A designed minibinder on a peroxiredoxin family protein

The target is a peroxiredoxin family protein from the bacterium Sulfobacillus thermosulfidooxidans; the chain modelled here may be one domain of it. Everything below, structures and outcomes alike, is computed, and no assay has tested any of it.

Target sequence: MQKVAIIASGENIDSAYKVLNIANAAATMDVQVIVFCTFGGLQMLFKDPQYPMIPLLEPFQDRLKDIPTVKELRESAMEMGVTFIACQMTMDLMGISADDLVDGITTAGATAFMEEALDADSTITF

The site is built mostly from target helices, with loop residues D30, P59, F60, I67 and P68 among them. It mixes greasy side chains (L56, L57, F60, L64, I67, L73, M80) with charged ones: K18 and R63 are positive, while D14, E72, E75 and E79 are negative.

The binder is a 73-residue minibinder with three helices. Helix 1 supplies most of the modelled contacts and helix 3 adds a smaller patch around target F60 and R63. Each mutant below is made from the best design so far, called the incumbent, and is compared with it.

Starting binder sequence: SSYEKGKKRYEKQAKKNLLFLAKLEILELVEEEKYDEAKKEYKKMMKKIDDEEEKESTKEFYKMVQEIIEKRN

The predicted pose of the binder on its target:
């Protein structure tokens, strides 16, 4: 089984869409997917992810209603067995607790992620 | 199974999602002022769209992109 490691650090909704669509696509191909969420990348793991409108997408905001939300894409990814890891250091720095996140999220540091990433066939960052 | 449920949920809208990601790529190129590259990506994306409604929607998208470029300069 092939393995893909993804580092999700972007705080904006465009980064979240890229991470989650690639994670879902890989999972449909029976690829093991590990997503390490750091800094802004933690937002997709909240129970109700909040993304303020960004200037890049403001003129096109009506088109967002026609695609799945970040929450919906995360849910399908988790249903397909995508592993999400919340960066412990980021949680400590930003005062985020495990209770702020959806159930089923592993909290770990960069070393634990690297142990998984060194064994991956591909590593991608967003 | 959980896997099949997730796969079916995702695949329902996968084509629209992939098209949207291609549009995001064009917008990022415009933010970087890489206008020739943005035009190349638009043309490449248009060749892959079979559906006439999606072609028209994508033309409207790119027209708005061109208007954004004009307003910035």
């Amino acid at each position: 089984m092939q393995k893909v490691a993804i580092i999700a650090s972007g705080e904006n909704i465009d980064s979240a869409y890229k991470v989650l669509n690639i994670a879902n696509a890989a999972a449909t191909m029976d690829v093991q997917v590990i997503v390490f969420c750091t800094f802004g990348g933690l937002q997709m793991l909240f129970k109700d992810p909040q993304y303020p409108m960004i200037p890049l997408l403001e003129p096109f905001q009506d088109r967002l209603k026609d695609i799945p939300t970040v929450k919906e894409l995360r849910e399908s990814a988790m249903e397909m067995g995508v592993t999400f890891i919340a960066c412990q250091m980021t949680m400590d720095l930003m005062g985020i607790s495990a209770d702020d996140l959806v159930d089923g999220i592993t909290t770990a540091g960069a070393t634990a992620f690297m142990e998984e990433a060194l064994d991956a066939d591909s590593t991608i960052t967003f | 199974s959980s896997y099949e449920k997730g796969k079916k949920r995702y695949e329902k809208q996968a084509k629209k999602n992939l098209l949207f990601l291609a549009k995001l790529e064009i917008l990022e190129l415009v933010e970087e002022e890489k206008y020739d590259e943005a035009k190349k990506e638009y043309k490449k994306m248009m060749k892959k769209i079979d559906d006439e409604e999606e072609k028209e929607s994508t033309k409207e998208f790119y027209k708005m992109v061109q208007e954004i470029i004009e307003k910035r300069n």

The first mutant is F20Q + I68L. Introducing it into the binder is predicted to decrease affinity for the target by a large margin. In the incumbent, F20 on helix 1 sits against target Y17, L64 and I67, and I68 on helix 3 touches P59 and F60. The model finds no reliable placement for the mutant, so its new contacts can't be read. A likely reason is that glutamine puts a polar group where a greasy ring had been.

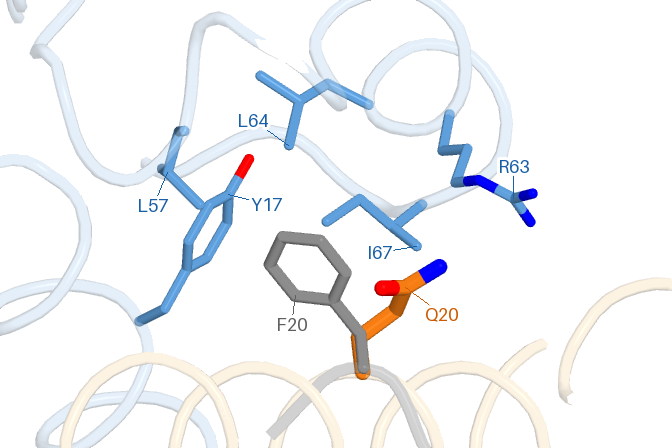
Close-up of F20Q near target residues Y17, L57, L64 and I67, with the old side chain in gray, the new one in orange and the target's residues in blue. Throughout, dashed lines are the polar contacts of just the one model drawn; the description keeps to bonds found in a majority of the models.

Next comes Y3I + E28F. Given these mutations, the model would expect binding that is much diminished. Binder Y3, near the start of helix 1, hydrogen-bonds through its side chain to the backbone of target A27 and T28 and rests on M80. E28 pairs with K18, though it also lies near the like-charged D14. Again no dependable pose emerges. Isoleucine can't make tyrosine's side-chain hydrogen bonds and phenylalanine can't hold a salt bridge, so either loss may contribute.

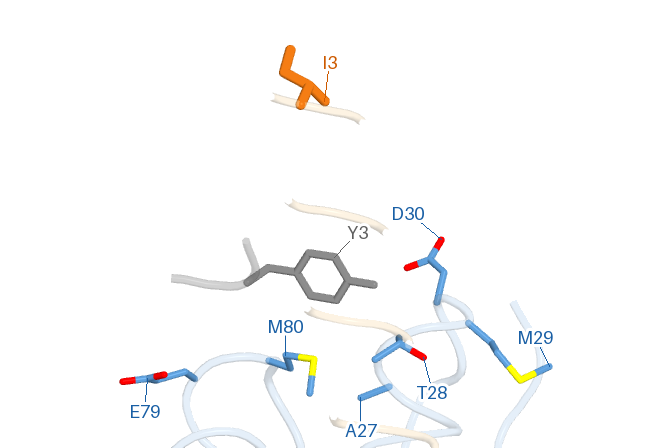
Close-up of Y3I, laid onto the earlier design's pose, near target residues A27, T28, D30, E79 and M80.

Here's what M45L + S57K is predicted to do to this binder: it keeps affinity about unchanged, so the incumbent stays. M45, on helix 2, has no steady target contact, and neither does its replacement. S57, on helix 3, bonds to target R63 through both its backbone and its side chain; K57 keeps only the backbone bond. Binder L24 also loses its contact with L57. The side-chain bond may be worth little here, since losing it costs nothing visible overall.

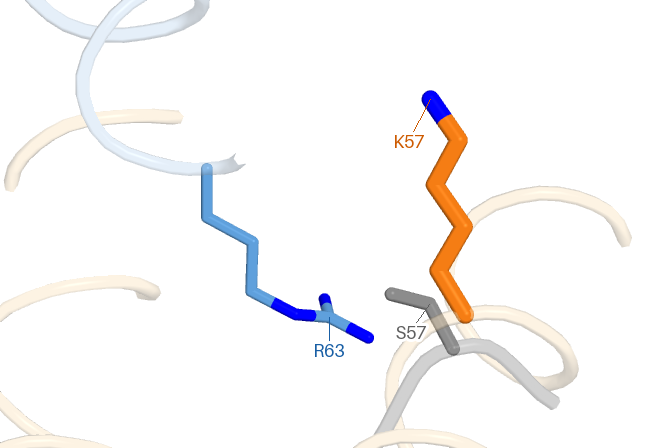
Close-up of S57K beside target residue R63.

The following mutant is N17S + K59E, and its predicted effect on binding is positive. Both mutations are carried forward. N17 lies on helix 1 against target N21 and P68. S17 still touches P68 and now hydrogen-bonds to N21, while binder Y10 loses its contact with T28. K59, on helix 3, has no steady target contact before or after. The new bond may help, but the contacts can't divide the gain between the two mutations.

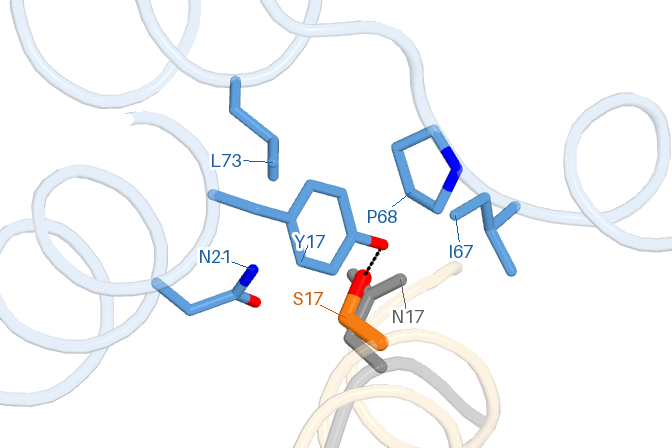
Close-up of N17S near target residues Y17, N21, I67, P68 and L73.

Now E11Y + F20L. As a result of these mutations, predicted affinity toward the target is lost, and heavily. E11 on helix 1 had only grazed T28, and Y11 makes fuller contact with it. L20 keeps Y17 and I67 but gives up L64. Elsewhere, binder E60 gains a salt bridge with R63, while Y3 loses a hydrogen bond to D30. Leucine is smaller than phenylalanine and probably fills the space around F20 less well.

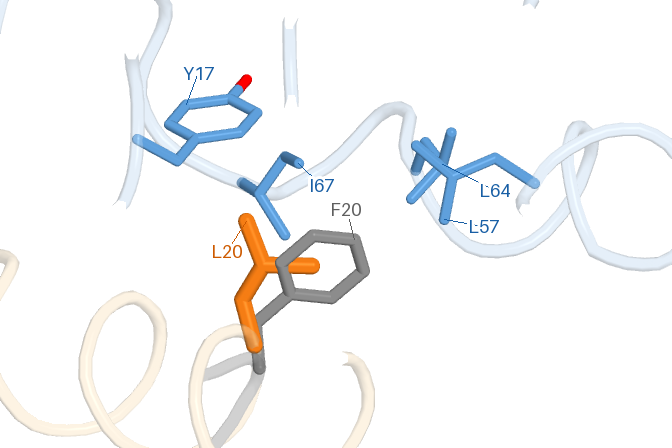
Close-up of F20L near target residues Y17, L57, L64 and I67.

The next pair is Y3M + F61L. Next to the incumbent, this mutant is predicted to bind the target far worse. Y3 had its side-chain bonds to the backbone of A27 and T28, another to D30, and contact with A27 and M80. F61, on helix 3, lay against F60. The model can't place the mutant with confidence. Methionine, like isoleucine before it, lacks the hydroxyl that tyrosine uses for hydrogen bonding, which may explain part of the drop; F61L may add to it.

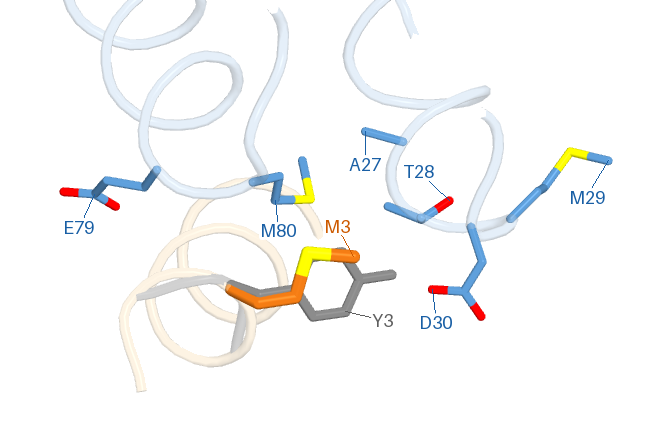
Close-up of Y3M near target residues A27, T28, D30, E79 and M80.

Y10L + S57D follows. Introducing it into the binder is predicted to decrease affinity for the target greatly. Y10, midway along the contacting face of helix 1, hydrogen-bonds to target N21 and rests on N24 and L73; S57 holds R63 as before. With no trustworthy pose, the new contacts are unknown. Leucine has neither the aromatic ring nor the hydroxyl of tyrosine, and this mutant alone doesn't say which matters more, or how much S57D contributes.

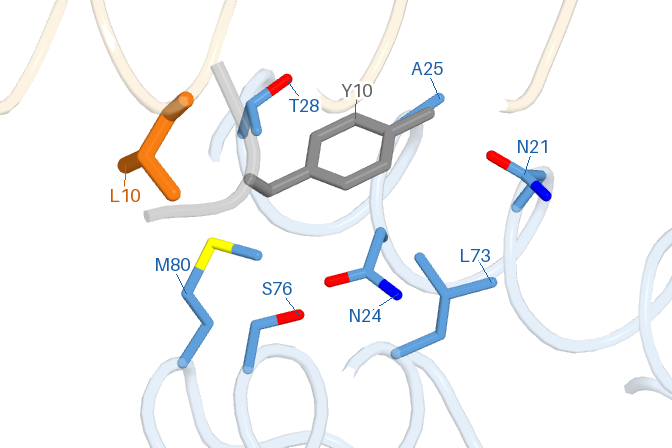
Close-up of Y10L, laid onto the earlier design's pose, near target residues N21, N24, T28, L73 and M80.

With S2G + E31R, the model would expect binding that is essentially unaltered, and the incumbent is kept. S2, at the start of helix 1, bonds through its side chain to the backbone of E79. Glycine has no side chain to do this and only grazes E79 and M80. At the other end of the helix, E31 hardly reaches L56, whereas R31 rests against it. Y3 also loses its bond to D30. The S2 bond may be dispensable, or the new arginine contact may offset its loss.

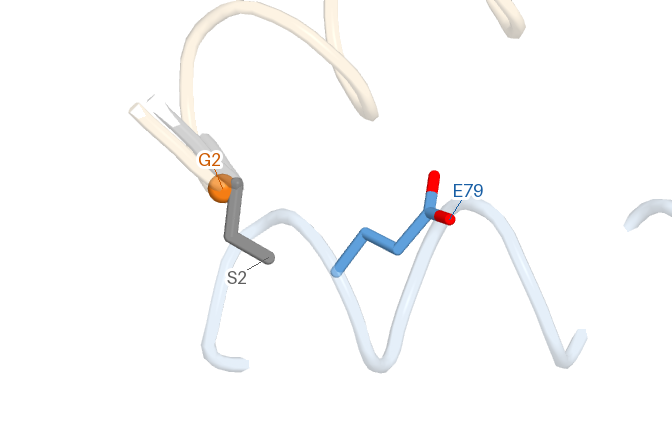
Close-up of S2G beside target residue E79.

Here's what F20I + L21F is predicted to do to this binder: it lowers affinity sharply. F20 contacts Y17, L64 and I67, and its neighbor L21 contacts Y17, K18 and N21. No clear pose is found for the mutant. Isoleucine is greasy but has no aromatic ring, so greasiness alone may not be enough at position 20. The change at L21 could also be at fault.

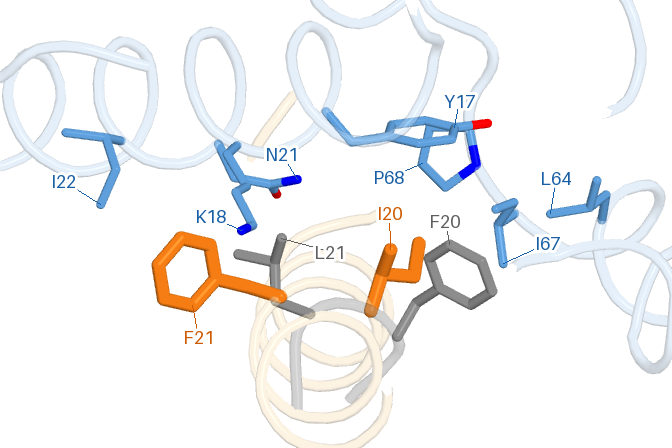
Close-up of F20I and L21F near target residues Y17, K18, N21, L64 and I67.

The next mutant, K5Q + F20Y, keeps a ring at position 20. Its predicted effect on binding is strongly negative. Y20 holds on to Y17, L64 and I67 and even adds L57. K5 only grazed E79, and so does Q5. Y3 loses its bond to D30 and S57 its backbone bond to R63, although E60 gains a salt bridge with R63 and M64 touches it. Tyrosine's added hydroxyl is polar and may sit poorly among greasy neighbors; the contacts at position 20 don't otherwise account for the drop.

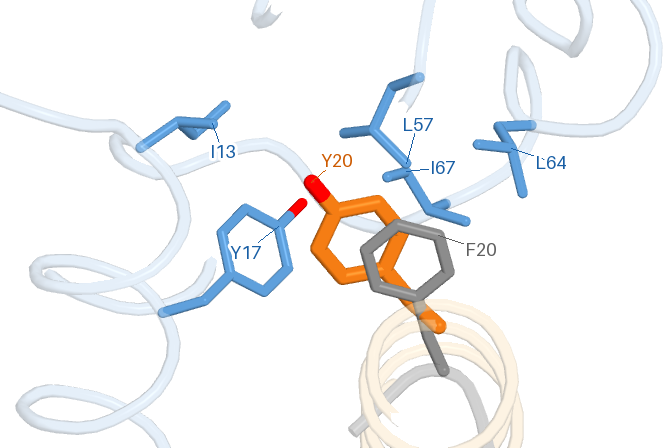
Close-up of F20Y near target residues Y17, L57, L64 and I67.

Now Q13L + F61W. As a result of these mutations, predicted affinity toward the target is gained, and both are carried forward. Q13, on helix 1, touched only P68; L13 touches P68, E72 and L73. On helix 3, W61 keeps F60 and adds R63. Y10 picks up T28 and M80, while L21 loses Y17 and N21. A greasy leucine suits P68 and L73, and tryptophan's larger ring offers more surface, so both changes look favorable, but their shares can't be separated.

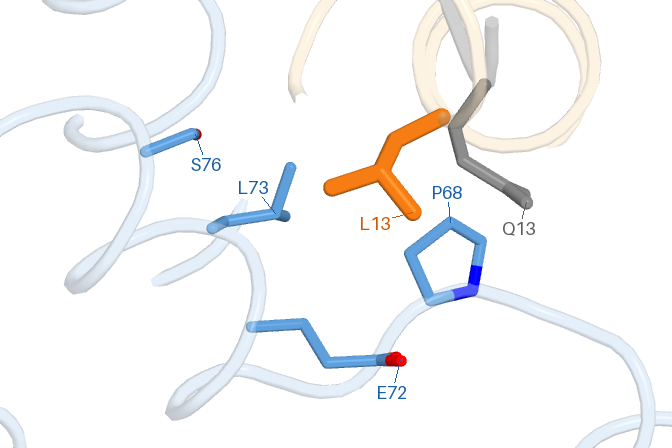
Close-up of Q13L near target residues P68, E72, L73 and S76.

S17T + M64I comes next, changing the serine introduced earlier. Next to the incumbent, this mutant is predicted to bind the target better, and both mutations are kept. T17 gives up the hydrogen bond to N21 and the contact with P68, and instead rests on N21 and L73. I64, on helix 3, touches F60 just as M64 did. L21 regains Y17 and N21, while E60 loses its salt bridge with R63. Threonine's extra methyl group may favor the contact with L73.

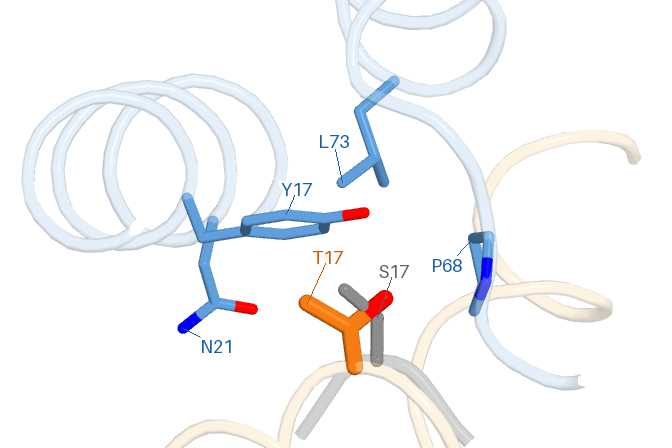
Close-up of S17T near target residues Y17, N21, P68 and L73.

Introducing K7R + F20W into the binder is predicted to decrease its affinity for the target, plainly though not drastically. K7, on helix 1, rests on T28 and M80, and R7 only grazes them. W20 keeps all four of the incumbent's contacts: Y17, L57, L64 and I67. Y3 loses A27, and L24 loses L57. Tryptophan is bulkier than phenylalanine and may crowd this spot, but the weakened contact at position 7 could matter too.

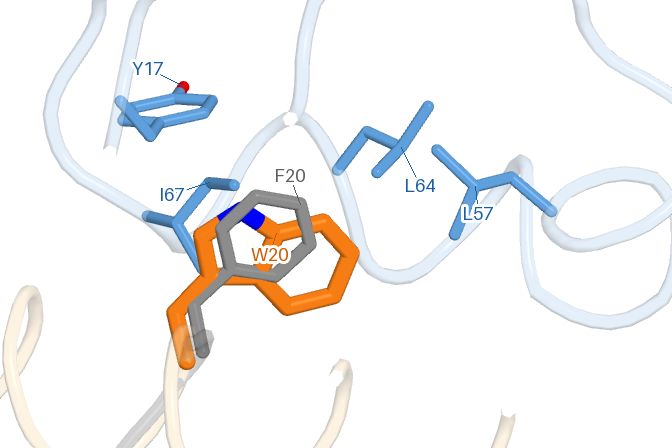
Close-up of F20W near target residues Y17, L57, L64 and I67.

Given R9E + Y10F, the model would expect binding that is about unaltered, so the incumbent stays. R9, on helix 1, has a salt bridge with E79 and touches S76. E9 still touches S76 but loses the salt bridge and lies near E72, which carries the same charge. F10 loses the hydrogen bond to N21 yet keeps N24, T28, L73 and M80. Together these suggest that the ring at position 10 matters more than its hydroxyl, unless one mutation hides the cost of the other.

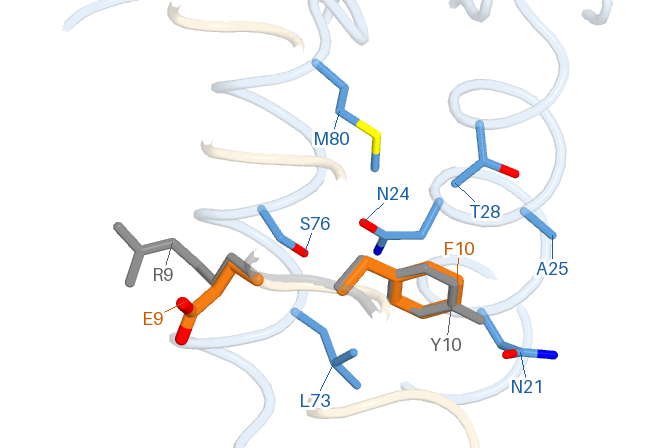
Close-up of Y10F and R9E near target residues N21, N24, T28, L73, S76 and M80.

Here's what R9H + T17M is predicted to do to this binder: it lowers affinity. H9 keeps S76 and trades the salt bridge with E79 for a hydrogen bond. M17 keeps L73, gives up N21 and gains Y17. L21 loses K18, while E60 gains a salt bridge with R63. Methionine is larger than threonine and may fit less neatly, but the two mutations can't be told apart.

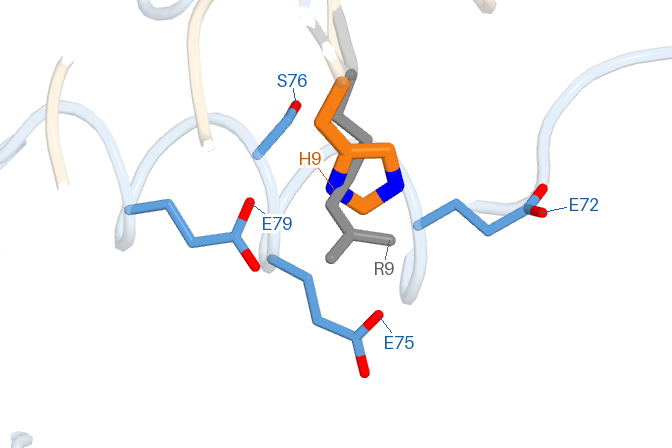
Close-up of R9H near target residues E72, E75, S76 and E79.

The next mutant is L13F + F20L, and its predicted effect on binding is strongly negative. F13 keeps all of L13's contacts: P68, E72 and L73. L20 keeps Y17 and I67 but loses L57 and L64. Y3 also loses A27 and K16 loses P68, though R9 gains a salt bridge with E75. This is the second large drop to include F20L, each time with a different partner, which fits the idea that leucine is too small there.

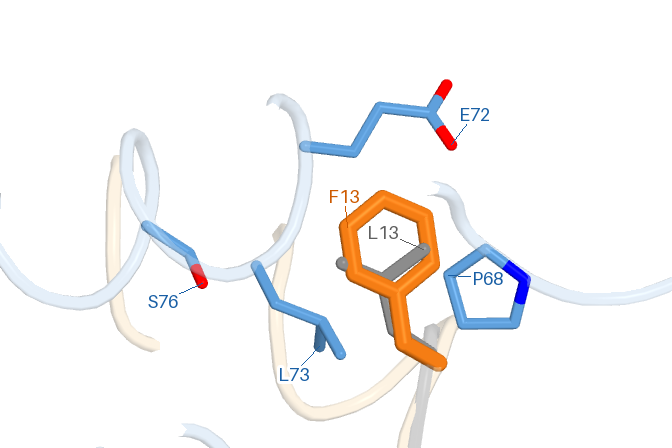
Close-up of L13F near target residues P68, E72, L73 and S76.

Last is Y10L + I64E. As a result of these mutations, predicted affinity toward the target is lost by a wide margin. Y10 had its bond to N21 and its contacts with N24, T28, L73 and M80; I64 had F60. The model gives no reliable pose. Leucine again removes the ring at position 10, and glutamate puts a charge where a greasy side chain had met F60. Either could plausibly hurt.

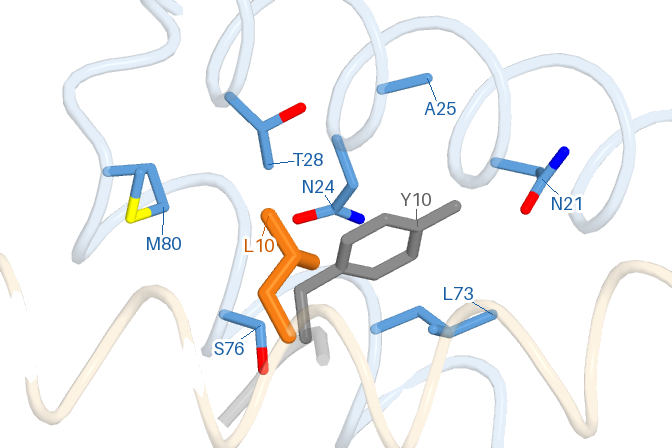
Close-up of Y10L near target residues N21, N24, T28, L73 and M80.

The best design is therefore the incumbent set by S17T + M64I. It differs from the start by Q13L, N17T, K59E, F61W and M64I, and is predicted to bind far better than the start.

Final binder sequence: SSYEKGKKRYEKLAKKTLLFLAKLEILELVEEEKYDEAKKEYKKMMKKIDDEEEKESTEEWYKIVQEIIEKRN

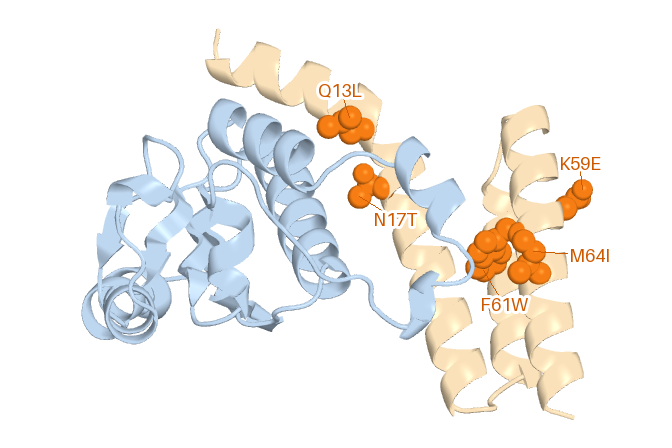
The whole final complex, with the target in pale blue, the binder in pale orange and the side chains that differ from the start as orange spheres.

What, then, does this target want from a binder? The predictions favor a helix 1 whose greasy and aromatic side chains run along the site. Position 20 is the clearest case: phenylalanine meets Y17, L57, L64 and I67, and every replacement tried comes out worse, whether polar, smaller or bulkier, though always alongside another mutation. Position 3 favors tyrosine, whose side chain bonds to the backbone of A27 and T28; both greasy substitutes go with large losses. Position 10 favors an aromatic ring over N24, T28, L73 and M80. Phenylalanine seems tolerated there, while leucine appears in two large drops.

Leucine at 13 and threonine at 17 suit the area around P68 and L73, and on helix 3, tryptophan at 61 and isoleucine at 64 suit F60. These four arrived in pairs, so their separate worth is unproven. Positions 2, 9 and 57 look more forgiving, since at least one change at each leaves the prediction about level. What to avoid, on this evidence, is trimming or altering F20, removing the hydroxyl of Y3, or taking the ring from Y10. A new contact or salt bridge elsewhere did not rescue the mutants that changed F20.